# Antibody mutants against a NIPSNAP domain-containing protein

The target was a NIPSNAP domain-containing protein: MLHQLRIYEIFERNKAAFHARFRDHAARIMARHGFKIVAMWETRSATRTEFAYILAWPDAETKAARWASFMADPEWTEIKRVTAIEHGDLVGAIEDRLMVLTDYSPRL

The starting antibody Fv, numbered sequentially along its heavy (H:) and light (L:) chains, was: VH: QVQLQQWGAGLLKPSETLSLTCAVYGGSSKNVYLSWIRQPPGKGLEWIGEINQDGAANYNPSLKSRVTMSVDTSKNQFSLKVSSVTAADTAVYFCARKQVINFDEDVWGKGTTVTVSS VL: QSVLTQPPSASGTPGQRVSISCSGSSSNIGKGVVWWYQQLPGTAPKLLIFGKNKRPSGVPDRFSGSKSGTSASLAISGLRSEDEADYYCAAFDLSILAYVFGTGTKVTVL

Backbone model:
């Protein structure tokens, strides 16, 4: 079991559109491609607003395959196109960390 | 500036395979799709499909069984194949580059005339 | 096969306003972006309008677009002889996961 931490830079000027897109579209399309979302957070650092979420994967091969199929999804591609036209870029920098749960951690 | 050049065989017999190539010069390679669109003589436009530089393709369902798109990333060349052609496939074939992030840019090739003999 | 419906022709005299309708469905125009293309005789199509009336660089502001429900419209104000061309709408259809073009409208300047 692997966990993947994703941290998106998001922007106060249009974060309502970001959350709407993730809530109403990205989450269900991710589920269609076999993504398992553990949890999702909004947070702030000293310099920016962030959206963080954790994915659970059985192995790295499955992670790579499911990410490829999600990123190629024609519905998702069109939704990104529409929202960029209407609101500009919703996501800035992306941080991505592959993690292994420690044996003393609570179960997720 | 982005430029597209396209080439391929223009005269085919029924049942042959149409093969066209589109080369992309300049521009960003990120978040780019290359589309193929055709126009029969005196008729309207029909979307054939699109492909990105990773080779992920989406095809018009009416043509999907006969269409294959591919990319040679080392040459920045995109290919269209249409198998089992008939006279109904006679058209001008255009390639067009769309960039997802820069939506006010849309660049088309000049077109390749393909005639399928009856 | 899904298709967007346009009138086959439209005409006007120089200086007039011409509008071209594009009728679709809840799975295409109703859910997404409408694209408008101009095709001058013997040339490749050129993008005129996308989104909520956005124009690429070099497209005059006398071209405008609108969308309501499952229909869209292209307007050409101050009609000029150089506007004589074929015009196509396009939209992505979510039910078939493909782009669909309109049937096309020939604009004639009288």
């Amino acid at each position: 079991m692997l966990h993947q931490l994703r941290i998106y830079e998001i922007f106060e000027r249009n974060k309502a559109a970001f959350h709407a897109r993730f809530r109403d579209h990205a989450a269900r399309i991710m589920a269609r491609h076999g993504f398992k979302i553990v949890a999702m957070w909004e947070t702030r650092s000293a310099t920016r607003t962030e959206f963080a979420y954790i994915l659970a994967w059985p192995d790295a091969e499955t992670k790579a395959a499911r990410w490829a199929s999600f990123m190629a999804d024609p519905e998702w591609t069109e939704i990104k196109r529409v929202t960029a036209i209407e609101h500009g870029d919703l996501v800035g920098a992306i941080e991505d960390r592959l993690m292994v749960l420690t044996d003393y951690s609570p179960r997720l | 500036q982005v430029q597209l050049q396209q080439w391929g065989a223009g005269l085919l017999k029924p049942s042959e395979t149409l093969s066209l190539t589109c080369a992309v010069y300049g521009g960003s390679s990120k978040n780019v799709y290359l589309s193929w669109i055709r126009q029969p003589p005196g008729k309207g436009l029909e979307w054939i499909g699109e492909i990105n530089q990773d080779g992920a393709a989406n095809y018009n369902p009416s043509l999907k069984s006969r269409v294959t798109m591919s990319v040679d990333t080392s040459k920045n060349q995109f290919s269209l194949k249409v198998s089992s052609v008939t006279a109904a496939d006679t058209a001008v074939y255009f390639c067009a580059r769309k960039q997802v992030i820069n939506f006010d840019e849309d660049v088309w090739g000049k077109g390749t005339t393909v005639t399928v003999s009856s | 096969q899904s298709v967007l419906t346009q009138p086959p022709s439209a005409s006007g005299t120089p200086g007039q306003r011409v509008s071209i309708s594009c009728s679709g469905s809840s799975s295409n125009i109703g859910k997404g972006v409408v694209w408008w293309y101009q095709q001058l005789p013997g040339t490749a199509p050129k993008l005129l309008i996308f989104g909520k009336n956005k124009r690429p660089s070099g497209v005059p502001d006398r071209f405008s677009g609108s969308k309501s429900g499952t229909s869209a419209s292209l307007a050409i104000s101050g009609l000029r002889s150089e506007d004589e061309a074929d015009y196509y709408c396009a939209a992505f259809d979510l039910s078939i996961l493909a782009y669909v073009f309109g049937t096309g409208t020939k604009v004639t300047v009288l």

All structures were computed, and each verdict on binding came from a prediction about the interface, not a measurement.

## L:Lys54Ile

Computed binding fell sharply with L:Lys54Ile in CDR-L2. The lysine had rested against target Ile85 and donated a hydrogen bond to its backbone, which an isoleucine side chain cannot do. The mutant could not be placed reliably on the target, so blaming that bond was only an inference. The starting antibody remained the working design.

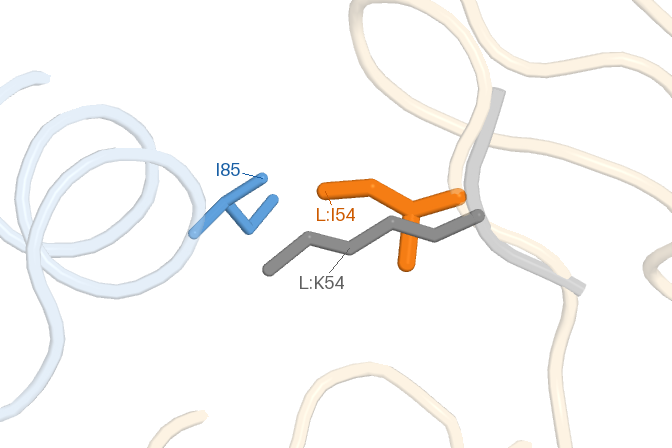
L:Lys54Ile is overlaid on the earlier pose beside target Ile85, with the old side chain gray, the new one orange and the target blue. These views use one predicted model apiece and draw its polar contacts as dashes; some don't hold up in repeat predictions, and the text doesn't count them.

## L:Gly51Val

L:Gly51Val, also in CDR-L2, was expected to hurt badly and was dropped. The glycine had only grazed target Ile85, and the mutant gave no dependable model of the complex. Valine branches close to the backbone and may have crowded or strained the loop, but the contacts did not establish a cause.

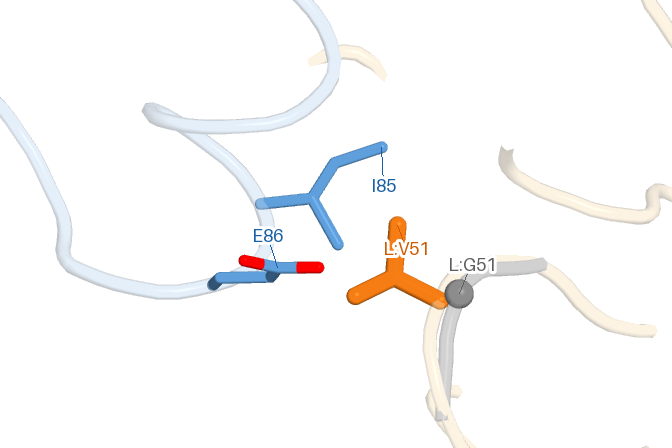
L:Gly51Val is superimposed on the earlier pose near target Ile85 and Glu86.

## L:Phe92Gly + L:Tyr99Leu

The CDR-L3 pair L:Phe92Gly + L:Tyr99Leu sent computed binding far down. L:Phe92 had lain against target Pro74 and Glu78, while L:Tyr99 had hydrogen-bonded to Glu78 and Arg81 and leaned on the latter. Removing two rings and a hydroxyl probably stripped away both packing surface and polar anchoring, though the blame could not be divided. No convincing bound arrangement emerged, and neither mutation was kept.

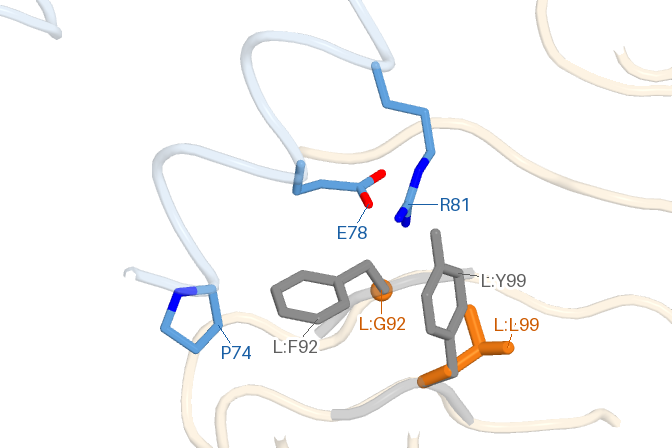
L:Phe92Gly + L:Tyr99Leu is laid over the earlier pose with target Pro74, Glu78 and Arg81.

## L:Lys54Asn + L:Tyr99Phe

L:Lys54Asn + L:Tyr99Phe was expected to hurt severely and was discarded. Asparagine may have been too short to reach the backbone of target Ile85, and phenylalanine lacked the hydroxyl that had bonded to Glu78 and Arg81. Either loss could have mattered, but the mutant's position on the target was too uncertain to read new contacts.

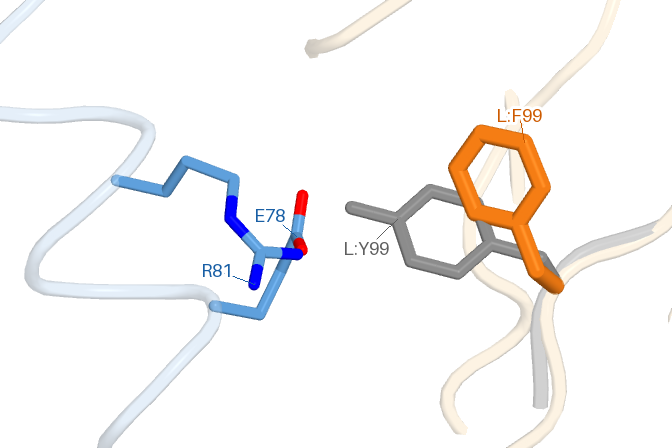
L:Tyr99Phe is overlaid on the earlier pose next to target Glu78 and Arg81.

## H:Asp54Glu + H:Ile101Leu

Computed binding went up with H:Asp54Glu + H:Ile101Leu, and this mutant became the working design. In CDR-H3, leucine settled against target Asp89, which isoleucine had only brushed, perhaps because its branch lies farther from the backbone. Neither acidic residue at CDR-H2 position 54 made a steady target contact, and L:Lys54 lost its packing against Ile85. The leucine offered the more visible explanation, but was not tested alone.

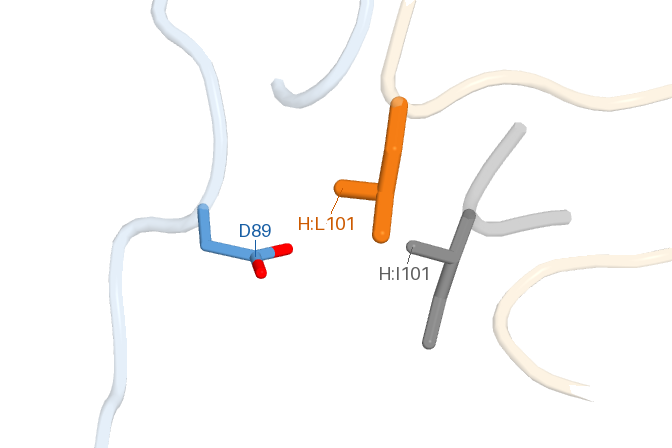
H:Ile101Leu is shown beside target Asp89.

## L:Leu94Phe

L:Leu94Phe in CDR-L3 was expected to help greatly and was carried forward. Leucine had scarcely reached target Glu75, whereas phenylalanine lay across Glu75, Glu78 and Ile79. The packing of L:Tyr99 also shifted from Arg81 to Glu78. Glutamates have nonpolar carbons beneath their charged tips, and a broad ring plausibly covered this helical surface better than leucine had.

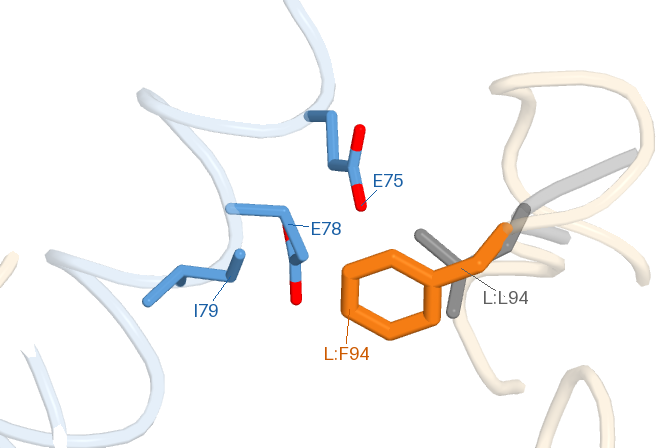
L:Leu94Phe appears with target Glu75, Glu78 and Ile79.

## H:Leu34Trp

H:Leu34Trp in CDR-H1 left computed binding about level. Neither side chain made a lasting contact with the target, so the added aromatic bulk apparently gave the interface nothing. The working design kept leucine.

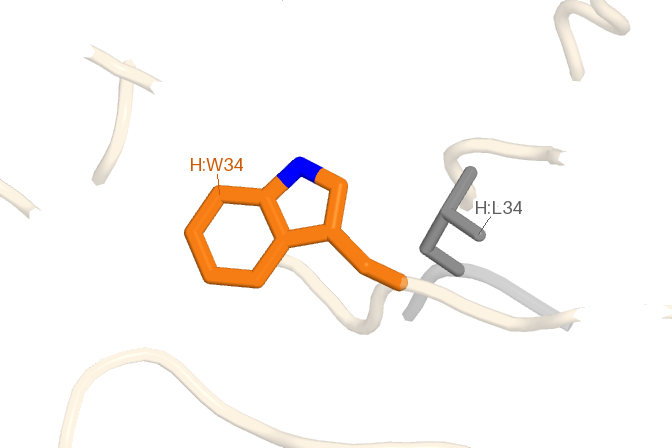
H:Leu34Trp is shown with no target residue near enough to draw.

## H:Lys98His

Little difference was expected from H:Lys98His in CDR-H3, and it was not adopted. Neither lysine nor histidine engaged the target steadily. Elsewhere, L:Tyr99 regained its packing against Arg81 while L:Phe94 lost contact with Ile79, changes that may have been minor or may have offset each other.

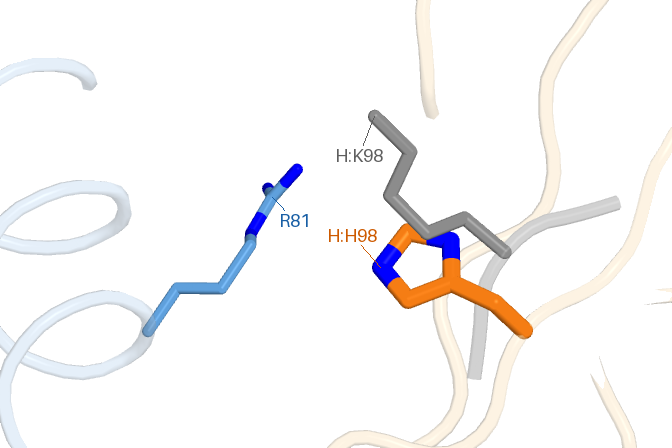
H:Lys98His is drawn with target Arg81.

## L:Lys54Met

With L:Lys54Met, computed binding went down, so the lysine stayed. Its hydrogen bond to the backbone of target Ile85 gave way to a glancing contact. Methionine is long and unbranched like lysine but has no amino group, which suggested that the polar tip mattered at this CDR-L2 position. That reading also fitted the earlier isoleucine mutant.

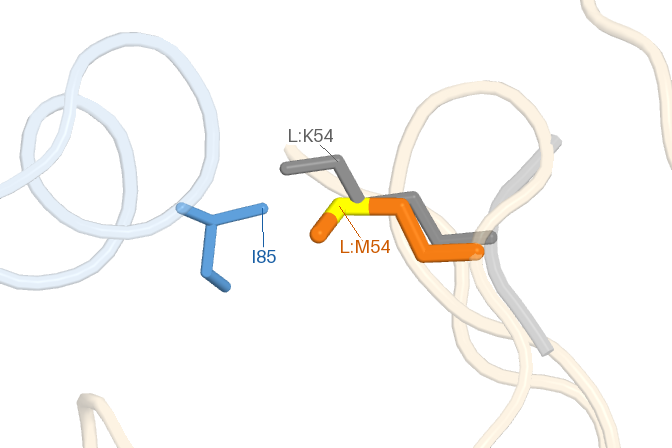
L:Lys54Met is shown next to target Ile85.

## L:Gly51Arg + L:Tyr99Lys

L:Gly51Arg + L:Tyr99Lys was expected to hurt and was set aside. The arginine formed a salt bridge with target Glu86, so position 51 could hold a large side chain in the model. The new lysine, however, kept none of the tyrosine's contacts with Glu78 and Arg81. L:Phe50 gained packing against Glu86, L:Lys54 traded its hydrogen bond for packing against Ile85, L:Phe94 left Ile79, and L:Leu97 left Glu75. One new ion pair apparently could not offset the wider loosening.

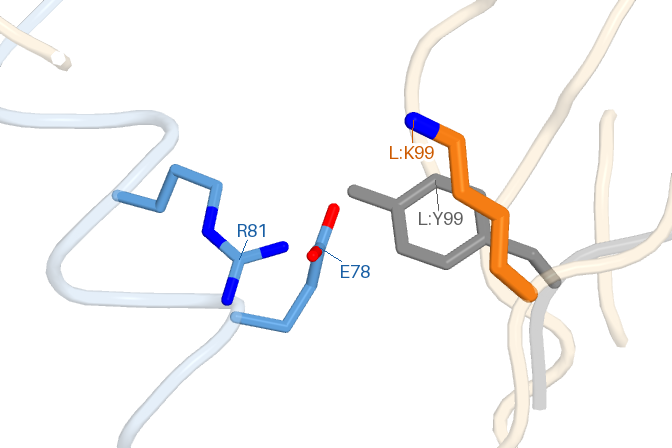
L:Tyr99Lys appears with target Glu78 and Arg81.

## H:Glu105Asp

Computed binding hardly moved with H:Glu105Asp in CDR-H3. The mutation preserved the charge and shortened a side chain that had no steady target contact in either form. L:Lys54 picked up packing against Ile85 without evident benefit, and the glutamate was retained.

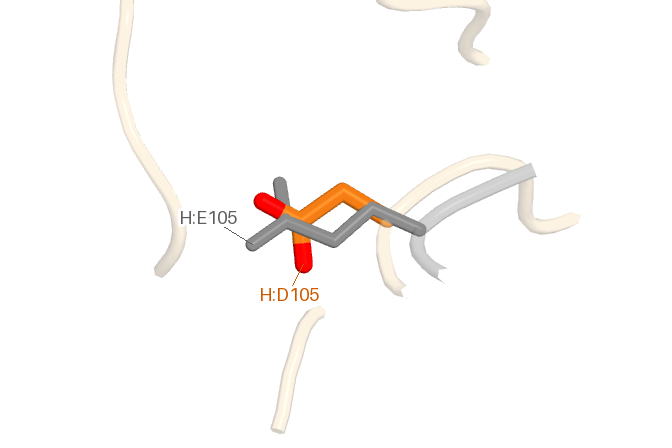
H:Glu105Asp is shown without target residues, none being close enough to draw.

## L:Ile29Val + L:Leu97Ala

L:Ile29Val + L:Leu97Ala lowered computed binding and was not kept. In CDR-L3, leucine had spanned target Pro74 and Glu75, but the shorter alanine reached only Pro74. Position 29 in CDR-L1 had no steady target contact before or after. Lost packing was the simpler explanation, although an indirect effect of the valine remained possible.

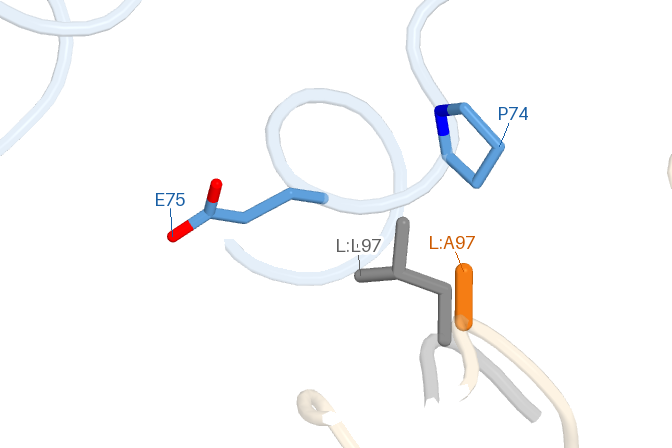
L:Leu97Ala is drawn beside target Pro74 and Glu75.

## H:Tyr33Ser + L:Phe94Arg

A steep drop in computed binding followed H:Tyr33Ser + L:Phe94Arg. The CDR-H1 tyrosine had covered target Thr77 and Arg81, whereas serine just skimmed Arg81. Arginine exchanged the phenylalanine's broad packing for faint contacts with target His25 and Ile79, forming no salt bridge with the nearby glutamates. L:Tyr99 also lost its packing against Glu78, though H:Leu101 renewed its contact with Asp89. Either missing ring could have driven the decline, and the working design kept both.

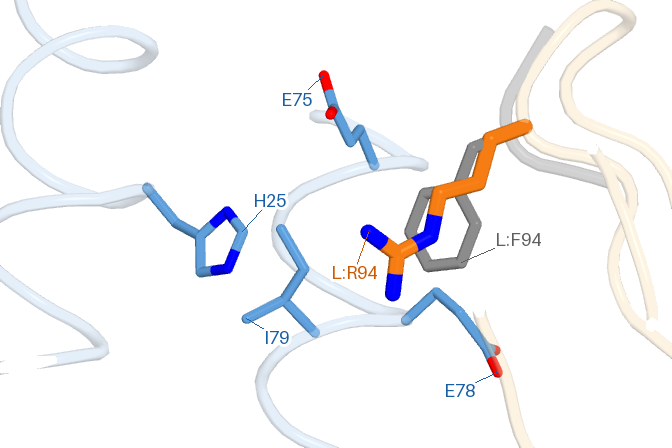
L:Phe94Arg is shown among target His25, Glu75, Glu78 and Ile79.

## H:Phe103Leu

H:Phe103Leu in CDR-H3 was expected to be roughly neutral and was not taken forward. Leucine sat against target Ile85 as phenylalanine had, suggesting that this contact needed nonpolar surface but no ring. H:Leu101, L:Phe50 and L:Lys54 gained packing against Asp89, Val82 and Ile85, respectively. These gains may have balanced the loss of the L:Lys54 hydrogen bond and of the contact between L:Phe94 and Ile79.

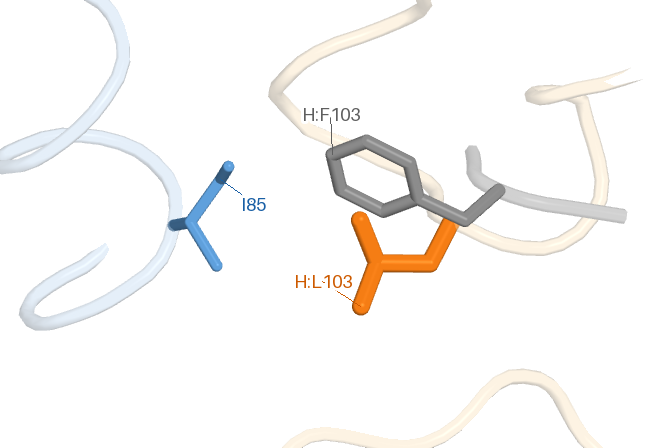
H:Phe103Leu appears beside target Ile85.

## L:Ile29Val + L:Phe94Thr

Computed binding went down steeply for L:Ile29Val + L:Phe94Thr, which was rejected. Threonine held none of the ring's contacts with target Glu75, Glu78 and Ile79, and position 29 again had no steady partner. L:Val33 left Val82, L:Leu97 left Glu75, and L:Lys54 lost its hydrogen bond, while H:Leu101 gained Gly88 and L:Phe50 gained Val82. A small polar residue seemed a poor substitute for the ring, though the valine's share was unresolved.

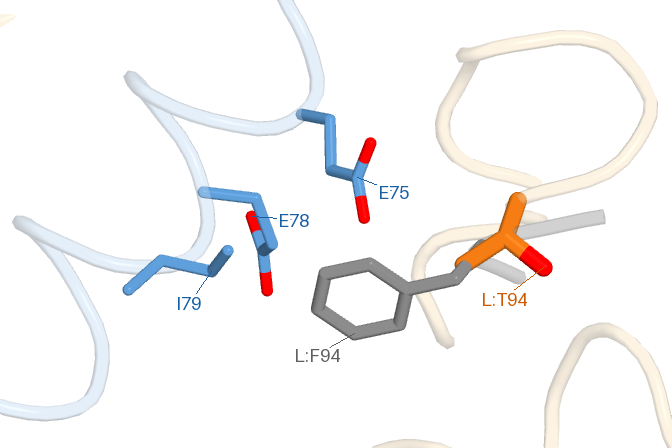
L:Phe94Thr is drawn with target Glu75, Glu78 and Ile79.

## L:Phe92His + L:Leu97Lys

L:Phe92His + L:Leu97Lys was expected to hurt a great deal and was abandoned. Phenylalanine had rested on target Glu78, and leucine on Pro74 and Glu75. The modelled antibody now sat differently, with histidine touching and hydrogen-bonding to target Arg28 and lysine finding no steady partner. Making this nonpolar face of CDR-L3 polar probably undermined the original fit.

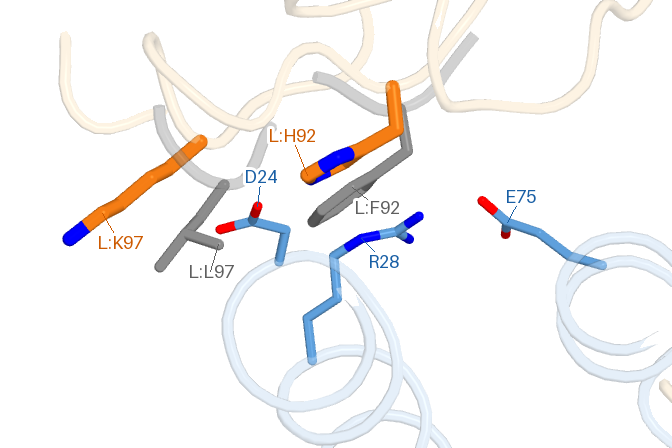
L:Phe92His + L:Leu97Lys is shown with target Asp24, Arg28 and Glu75, the earlier antibody overlaid on the new pose.

## H:Ala57Pro + H:Lys98Gly

H:Ala57Pro + H:Lys98Gly raised computed binding and joined the working design. Neither position, in CDR-H2 and CDR-H3 respectively, contacted the target steadily before or after. Instead, H:Asn52 gained hydrogen bonds to target Thr77 and the backbone of Met71, and H:Glu54 came to rest against Met71. L:Phe94 lost Ile79, and L:Tyr99 lost its hydrogen bond to Arg81. Proline restricts a backbone while glycine frees space, so the loops may have settled differently, but neither mutation could be credited alone.

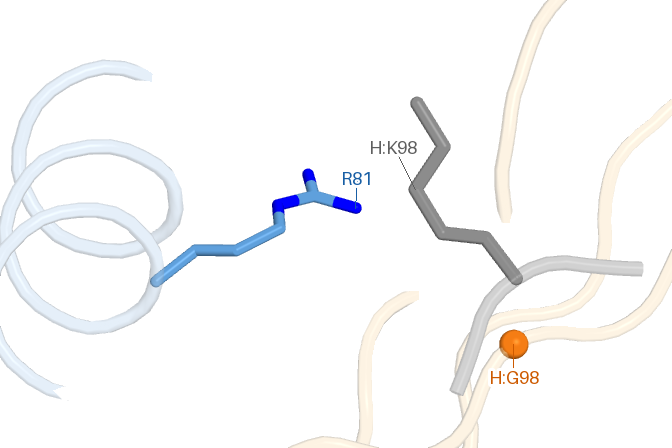
H:Lys98Gly is shown with target Arg81.

## The resulting antibody

The best design overall carried H:Asp54Glu + H:Ala57Pro + H:Lys98Gly + H:Ile101Leu + L:Leu94Phe. Its computed binding was far above that of the starting antibody, and its interface was predicted with confidence.

Its sequence was: VH: QVQLQQWGAGLLKPSETLSLTCAVYGGSSKNVYLSWIRQPPGKGLEWIGEINQEGAPNYNPSLKSRVTMSVDTSKNQFSLKVSSVTAADTAVYFCARGQVLNFDEDVWGKGTTVTVSS VL: QSVLTQPPSASGTPGQRVSISCSGSSSNIGKGVVWWYQQLPGTAPKLLIFGKNKRPSGVPDRFSGSKSGTSASLAISGLRSEDEADYYCAAFDFSILAYVFGTGTKVTVL

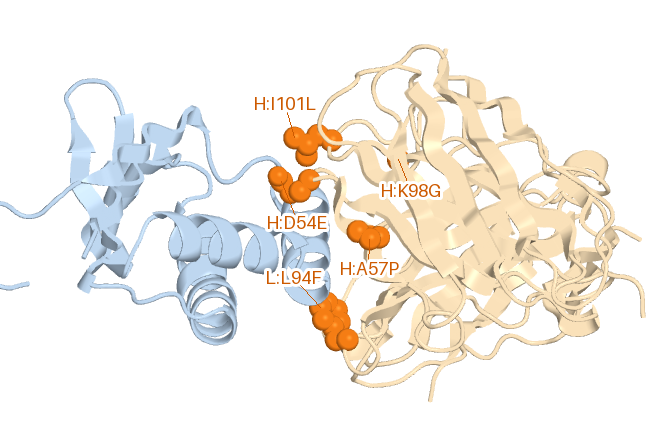
The whole complex is shown with the target pale blue, the antibody pale orange and the side chains that differ from the start as orange spheres.

## What the predictions favored

The predictions favored broad nonpolar coverage of the mostly helical target stretch from Met71 to Asp89, despite its many charges. In CDR-L3, L:Phe92, L:Phe94 and L:Leu97 covered Pro74, Glu75 and Glu78, with the clearest evidence supporting an aromatic ring at L:94. Farther along, L:Val33 met Val82, while L:Trp35, L:Phe50 and H:Phe103 surrounded Ile85, and leucine served about equally well at H:103. H:Tyr33 lay over Thr77 and Arg81, and H:Leu101 over Ala84, Gly88 and Asp89.

Well-placed polar groups completed the modelled interface. L:Lys54 bonded to the Ile85 backbone, the L:Tyr99 hydroxyl to Glu78, and H:Asn52 to Thr77 and the Met71 backbone, while H:Glu50 formed a salt bridge with Arg81. Proline at H:57 and glycine at H:98 were favored as a pair, apparently through an indirect effect.

The predictions disfavored valine at L:51, nonpolar replacements for L:Lys54, and every combination that removed H:Tyr33 or L:Tyr99. Computed binding also fell in every mutant that made L:92, L:94 or L:97 small, polar or charged, even when a positive charge seemed to suit the neighboring target glutamates.